Client: The target is the small chain of carbon monoxide dehydrogenase: MATVSMTVNGKAVTADIDPRTLLVQFLREQLRLTGSHVGCDTSHCGACVVHVDGRAVKSCTMLAAQADGAHVLTIEGLAANGALHPMQQAFRDHHGLQCGFCTPGMIMSAIDLVNRRGPNLDDNIIRDELKGNLCRCTGYHNVVKAVGAGARAMAAQRQQRAAE

The starting nanobody, numbered sequentially, is: QVQLQESGGGLVQAGGSLRLSCKASGITINIYPMTWYRQAPGKERELVALITYEGYIETVDSVKGRFTISRDNVQNTVYLEMNNLKPEDTAVYYCNAFNYAYNEDYWGQGTQVTVSS

Predicted structure:
């Protein structure tokens, strides 16, 4: 057993776990945060993507013990005041993935892309930066359209908040 | 406690230059997109330039070629080099740290830049 401590979606968590527990298993089984999925064992989709210390990470490739002391954000932590995150809304509006299984992780990857490259994304940037996640599990052009629309919505929301 | 502190503002004649600094404490900027905004009297706060933690830069067209944003992660500081200043650049300039995954952002108090004709 190993003791791990982390902050998940703004809440402190401490648990004793088998040291070989994956971060995704910890989030789903110990914390009952089931929005992160194990979709494929080769990381071909974004089903297990979460943010660890502000960066997108495939939680199915990381031990929970490796996240000791970290701040973890999952899809469940994106909603604020009962409102969907703009990227969540864009995926819903544009039918970003056929199955809902990969959608949470792809949303998390897309938000990280905006953090890394700014909100002014064209389709080629989106394809290039997400190609490892887009090739196998999705209606590819719908995801690209959803991410583009979500990035624009994120920028518009930010400008509105900045003006207030 | 997170603080962003701007400095380097002041009064300058048209055509002059200023360098704004934004020192962060309580966070490390290495995981934050950093942005300069400005607000002229009676106007909404508008984006001037952003720099991501991977070094990607966007600059609004009205200041392209004149303003340069940069970051120094070791000093935990973001800069705005402003050259060939025009009276239209007169505003309070604000530093902002904002990660798009979070619903909270951090703002500095602002530094006044006044460009006389």
């Amino acid at each position: 057993m190993a003791t791990v401590s982390m902050t998940v979606n703004g809440k402190a968590v401490t648990a004793d776990i088998d040291p070989r527990t994956l971060l995704v298993q910890f989030l789903r089984e110990q914390l009952r945060l089931t929005g992160s999925h194990v979709g494929c064992d080769t990381s071909h989709c974004g089903a297990c993507v979460v943010h660890v210390d502000g960066r997108a990470v495939k939680s199915c490739t990381m031990l929970a013990a490796q996240a000791d002391g970290a701040h973890v954000l999952t899809i469940e932590g994106l909603a604020a005041n009962g409102a969907l995150h703009p990227m969540q809304q864009a995926f819903r509006d544009h039918h970003g993935l056929q199955c809902g299984f990969c959608t949470p992780g792809m949303i998390m990857s897309a938000i990280d892309l905006v953090n890394r490259r700014g909100p002014n994304l064209d389709d080629n940037i989106i394809r290039d930066e997400l190609k490892g996640n887009l090739c196998r599990c999705t209606g590819y052009h719908n995801v690209v359209k959803a991410v583009g629309a979500g990035a624009r919505a994120m920028a518009a929301q930010r400008q509105q908040r900045a003006a207030e | 406690q997170v603080q962003l502190q701007e400095s380097g503002g002041g009064l300058v004649q048209a055509g002059g230059s200023l360098r704004l600094s934004c020192k962060a404490s309580g966070i490390t900027i290495n995981i934050y997109p950093m942005t300069w905004y400005r607000q002229a009297p009676g106007k909404e706060r508008e984006l001037v330039a952003l720099i991501t933690y991977e070094g990607y830069i966007e600059t609004v067209d009205s200041v392209k070629g004149r303003f340069t944003i940069s970051r120094d992660n070791v000093q935990n500081t973001v800069y705005l080099e402003m050259n060939n200043l025009k009276p239209e650049d007169t505003a309070v300039y604000y530093c902002n740290a904002f990660n798009y995954a979070y619903n909270e952002d951090y703002w500095g108090q602002g530094t006044q830049v006044t460009v006389s004709s």

Consultant: All structures and binding outcomes here come from computation, and none from measurement.

Client: Take phenylalanine in place of the binder's CDR2 Tyr53, with aspartate in place of CDR3 Tyr100. Tyr53 hydrogen-bonds to the target's Asp112, while Tyr100 lies against its Val114, Asn115, Met154 and Arg158. What happens?

Consultant: The design is predicted to bind worse, so the start remains the parent. Phe53 has no hydroxyl for Asp112, and Asp100 reaches only target His85. Several hydrogen bonds to target Arg158 vanish too. Either mutation could be responsible.

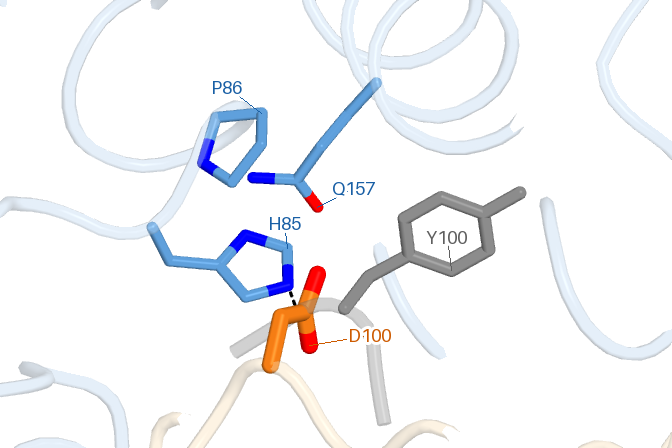
Aspartate in place of Tyr100 near target His85 and Gln157, with the old binder overlaid on the new pose, the old side chain gray, the new orange and target residues blue. These views use one predicted model apiece and draw its polar contacts as dashes; the discussion ignores those that don't recur across predictions.

Client: And glutamate in place of CDR3 Asp105, which grazes target Arg161?

Consultant: It comes out behind in the prediction. The longer acid forms a salt bridge with Arg161, while the binder's Arg45 leaves target Ala162. These contacts do not readily explain the decline.

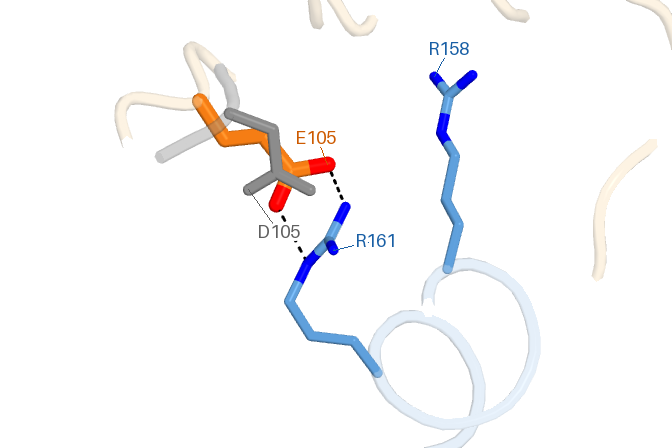
Glutamate in place of Asp105, beside target Arg158 and Arg161.

Client: What about serine in place of Thr52, lysine in place of Glu54 and glutamate in place of Asn99? Thr52 hydrogen-bonds to the backbone of target Arg116, Glu54 pairs with that arginine's charge, and Asn99 hydrogen-bonds to target Asn115.

Consultant: That is inferior by the score. The binder shifts, and none of the new residues holds a steady contact. Putting a positive charge by Arg116 is a plausible cause, though it is not tested alone.

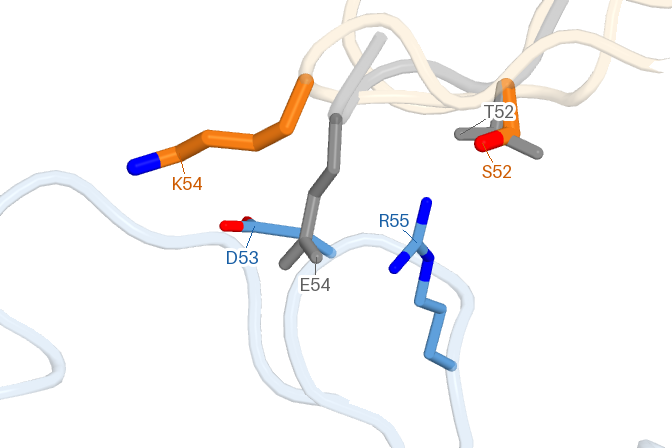
Serine in place of Thr52 and lysine in place of Glu54, with target Asp53 and Arg55 and the old binder overlaid on the new pose.

Client: Suppose the only mutation is tyrosine in place of Thr52, which rests against target residues 115 to 117?

Consultant: The prediction is about level, and the parent stays. The ring settles on the target's Arg117, Gly118 and Pro119, apparently making up for lost contacts. Threonine seems dispensable here.

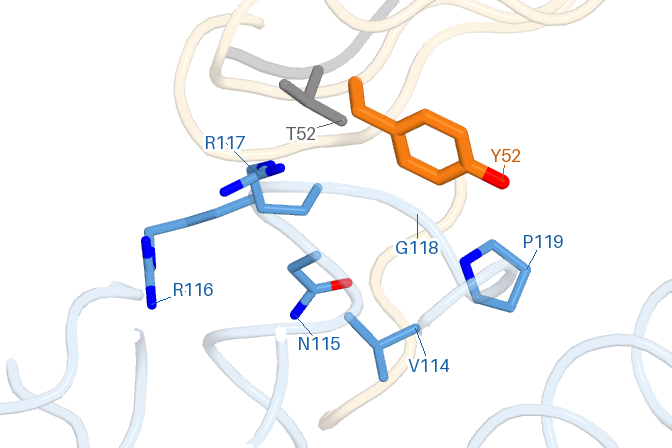
Tyrosine in place of Thr52, along target Val114 to Pro119.

Client: How about glutamate in place of CDR1 Asn30, whose backbone hydrogen-bonds to target Arg55?

Consultant: The score hardly moves, so it is not adopted. Glu30 only brushes Arg55, suggesting that an acid merely near an arginine adds little.

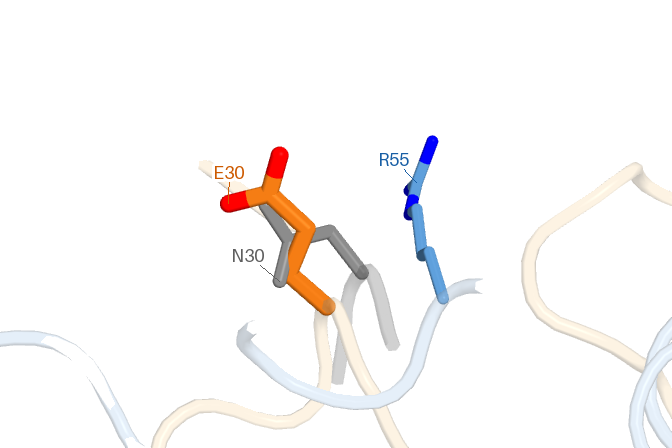
Glutamate in place of Asn30, near target Arg55.

Client: Consider tyrosine in place of Glu58, isoleucine in place of Phe98 and glutamine in place of Asn103. On the target, the old residues meet Asn120, Arg158, and Ala80 plus Arg161, respectively.

Consultant: This design ties roughly with the parent, which stays. Ile98 still leans on Arg158 and Gln103 adds target His85, but Tyr58 loses the hydrogen bond to Asn120. Gains and losses may cancel.

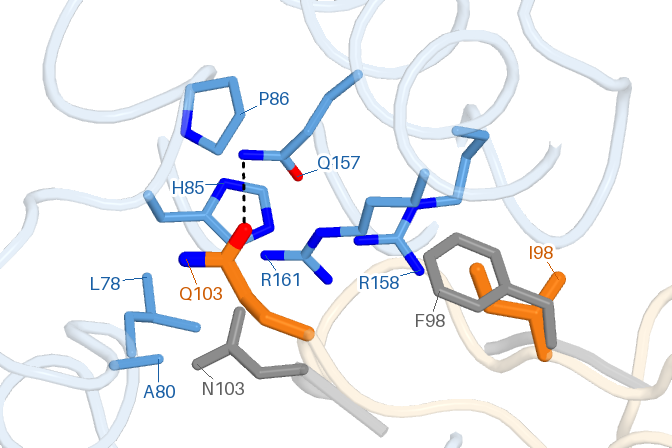
Glutamine in place of Asn103 and isoleucine in place of Phe98, with target Ala80, His85, Arg158 and Arg161.

Client: What of tryptophan in place of Ile31, histidine in place of Tyr53 and aspartate in place of Asn99? Ile31 skims target residues 53 to 55, while the others hydrogen-bond to target Asp112 and Asn115.

Consultant: Predicted binding is far worse. No reliable pose emerges, so there are no contacts from which to assign a cause.

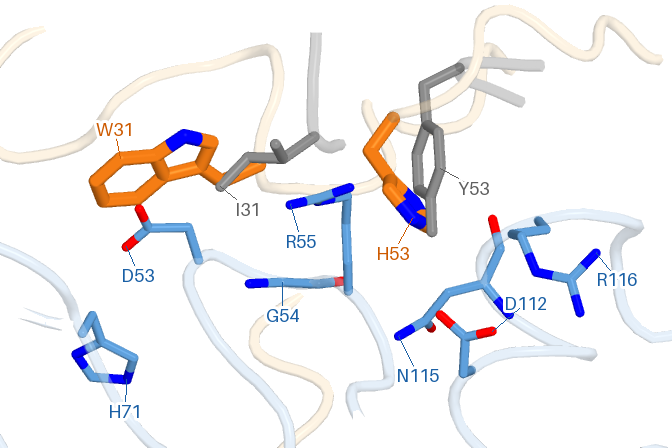
Histidine in place of Tyr53 and tryptophan in place of Ile31, with target Arg55, Asp112 and Asn115.

Client: Then lysine in place of Leu50, which has no lasting target contact, and phenylalanine in place of Tyr56, which lies on target Arg117 and Gly118?

Consultant: The pair falls far behind in the prediction, with no dependable placement. Lysine may suit this arginine-rich surface poorly, but the lost hydroxyl could also matter.

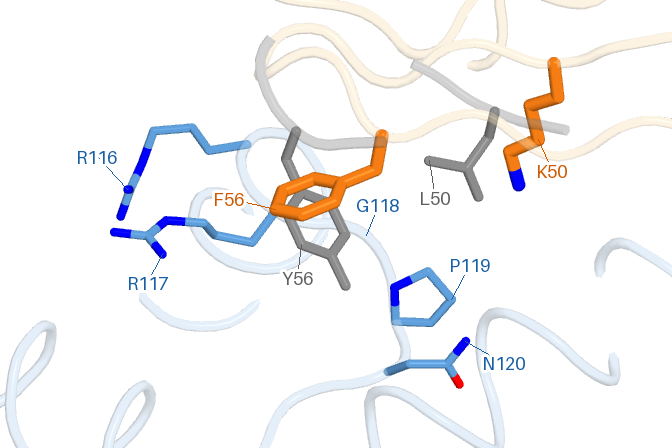
Phenylalanine in place of Tyr56 and lysine in place of Leu50, with target Arg116 to Asn120.

Client: And tryptophan in place of Tyr53 with glutamine in place of Glu54, the partners of target Asp112 and Arg116?

Consultant: By the score, it is inferior. Trp53 contacts only target Arg55, and Gln54 has no stable partner. Losing both polar links probably hurts.

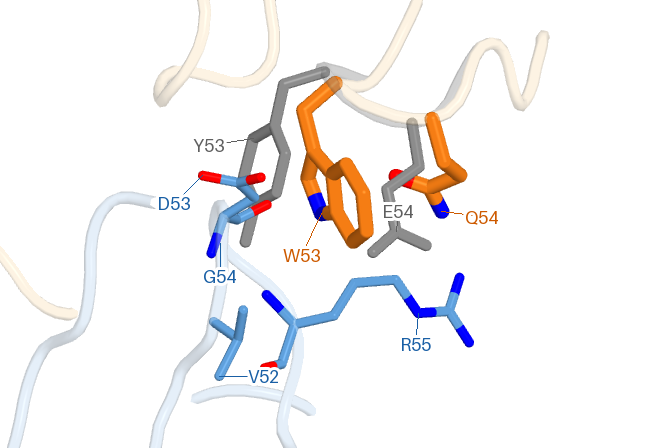
Tryptophan in place of Tyr53 and glutamine in place of Glu54, near target Gly54 and Arg55, with the old binder overlaid on the new pose.

Client: Take arginine in place of both Thr52 and Tyr100, and serine in place of Asp105. The old residues sit by target Arg116, Arg158 and Arg161, respectively.

Consultant: It is predicted to bind far worse, and its pose is uncertain. Added positive charge among those arginines, or removal of Tyr100's broad contact, could explain that.

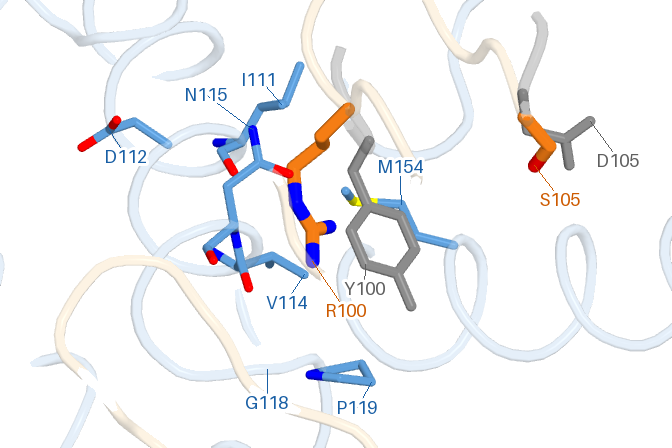
Arginine in place of Tyr100 and serine in place of Asp105, overlaid on the parent's pose, with target Val114, Asn115 and Met154.

Client: What about arginine in place of Tyr53 alone? The tyrosine touches target Arg55, Asn115 and Arg116, besides bonding to Asp112.

Consultant: This comes out ahead in the prediction and becomes the parent. Arg53 makes a salt bridge with Asp112 and hydrogen bonds with the backbone of target Gly54 and Asn115. These seem to outweigh repulsion from Arg55 and Arg116. Phenylalanine, histidine and tryptophan lack this combination of reach and firm charge.

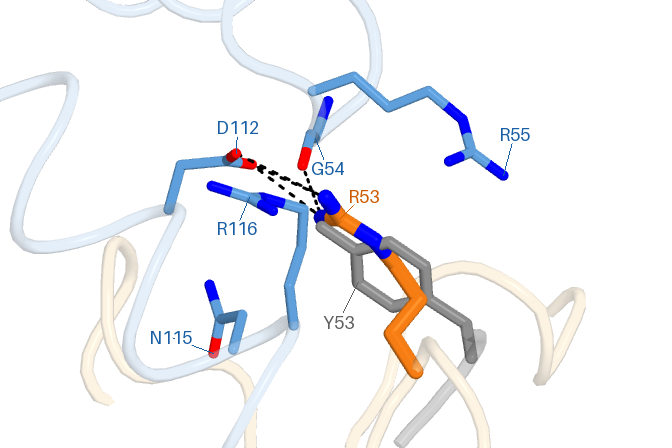
Arginine in place of Tyr53, among target Gly54, Arg55, Asp112, Asn115 and Arg116.

Client: On that parent, how do aspartate in place of Glu54, tyrosine in place of Phe98 and threonine in place of Tyr102 fare? The old residues contact target Arg116, Arg158 and Leu73, respectively.

Consultant: The design is superior by the score, and all three carry forward. Asp54 keeps the salt bridge, Tyr98 stays on Arg158, and Thr102 nearly leaves Leu73. The binder's Tyr100 gains target Pro119, and its Asn103 trades a hydrogen bond to Arg161 for one to Gln157. CDR3 may sit better, but no single mutation can be credited.

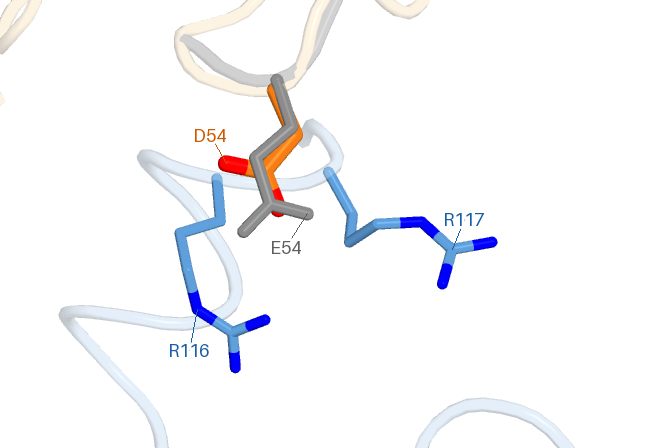
Aspartate in place of Glu54, beside target Arg116 and Arg117.

Client: What follows from asparagine in place of Asp54, which pairs with target Arg116, and arginine in place of Tyr56, now hydrogen-bonded to target Arg117?

Consultant: Binding is predicted to be worse. Asn54 retains the backbone bond but loses the salt bridge, and Arg56 bonds to Arg117's backbone. A more positive loop probably suits these two arginines less well.

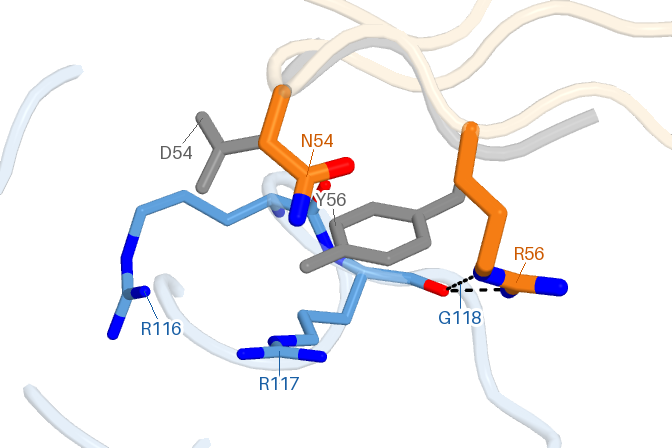
Asparagine in place of Asp54 and arginine in place of Tyr56, with target Arg116 to Gly118.

Client: With the same target contacts at stake, what about tyrosine in place of Asp54 and asparagine in place of Tyr56?

Consultant: That is far inferior by the score. Tyr54 lies against both arginines without balancing their charge, and Asn56 scarcely reaches them. The missing acid is again a suspect, alongside the reduced packing at 56.

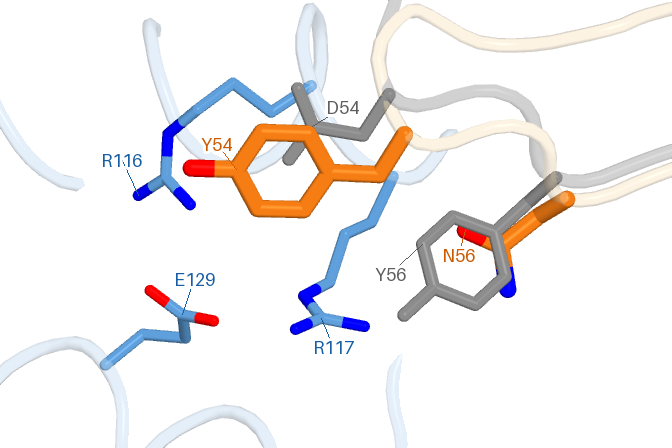
Tyrosine in place of Asp54 and asparagine in place of Tyr56, with target Arg116, Arg117 and Glu129.

Client: And leucine in place of Tyr56, on target Arg117, with histidine in place of Ala101, whose backbone hydrogen-bonds to target His85?

Consultant: It comes out far behind in the prediction. Leu56 still meets Arg117, but the pose moves, with His101 against target Leu73, Gly77 and Leu78. Its bulk may push CDR3 out of place.

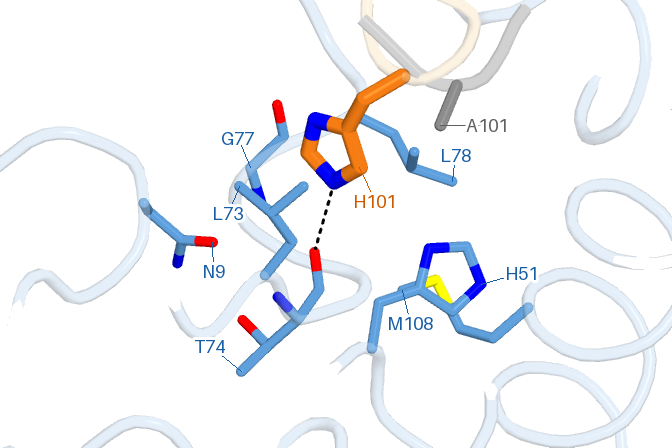
Histidine in place of Ala101, near target Leu73, Thr74, Gly77 and Leu78.

Client: How about glycine in place of Thr52 and proline in place of Tyr56? Both old residues touch target Arg117, and Thr52 bonds to Arg116's backbone.

Consultant: This design is predicted to bind better and becomes the parent. Gly52 makes only light contact, Pro56 rests on Arg117, and the binder's Arg53 gains a backbone hydrogen bond with Arg116. Glycine's freedom and proline's rigidity may together shape CDR2 to fit, though their effects are not separated.

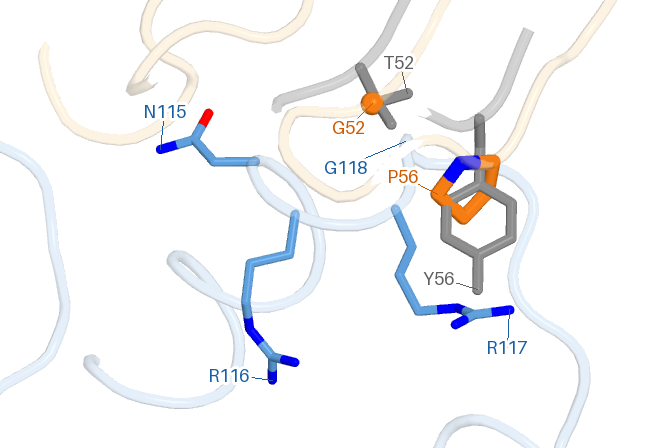
Glycine in place of Thr52 and proline in place of Tyr56, along target Asn115 to Gly118.

Client: What about glutamate in place of Asp54 and glutamine in place of Asn99, which engage target Arg116 and Asn115?

Consultant: The prediction is essentially unchanged, so the parent stays. Both longer side chains keep those interactions, suggesting that chemistry matters more than length here.

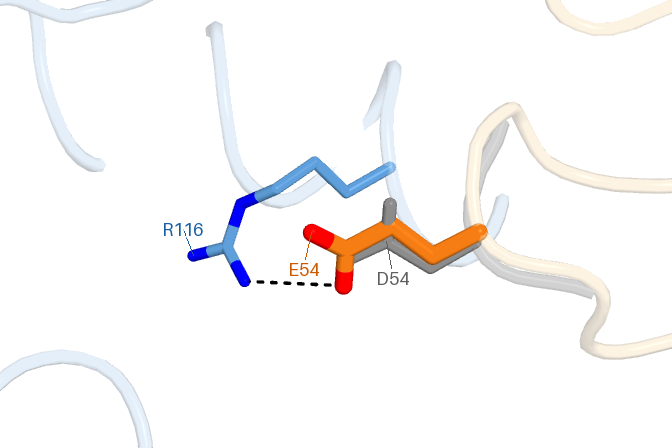
Glutamate in place of Asp54, beside target Arg116.

Client: Which design is best overall?

Consultant: The one carrying Gly52, Arg53, Asp54, Pro56, Tyr98 and Thr102. It is predicted to bind far better than the start, with a confidently modelled interface: QVQLQESGGGLVQAGGSLRLSCKASGITINIYPMTWYRQAPGKERELVALIGRDGPIETVDSVKGRFTISRDNVQNTVYLEMNNLKPEDTAVYYCNAYNYATNEDYWGQGTQVTVSS

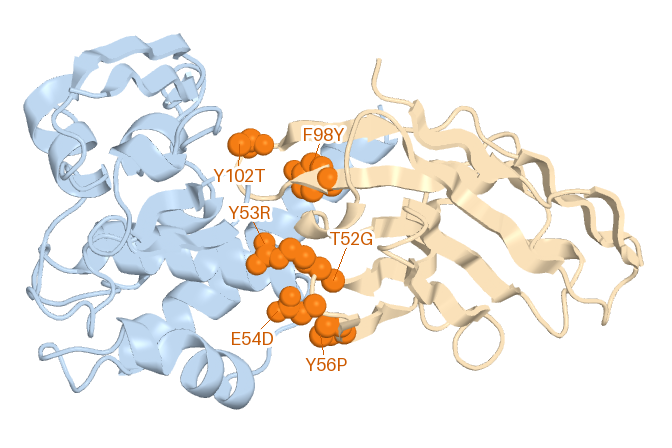
The final complex, with the target pale blue, the binder pale orange and side chains that differ from the start as orange spheres.

Client: So what does this target want from a binder?

Consultant: The predictions favor a CDR2 that follows the backbone of target Asn115 and Arg116. It offers arginine at 53 for target Asp112, the only gain traced to one mutation, an acid of either length at 54 for Arg116, and glycine at 52 paired with proline at 56.

In CDR3, they favor keeping an amide at 99 for target Asn115, tyrosine at 100 across target Val114, Met154 and Arg158, and aspartate at 105 by Arg161. The binder's Thr35, Tyr37 and Asn96 also hydrogen-bond to Arg158, with Tyr98 packed against it.

They argue against removing the acid at 54, putting a charge at 100, enlarging Ala101 or adding positive charge without an acidic partner, though those warnings all rest on combined mutations.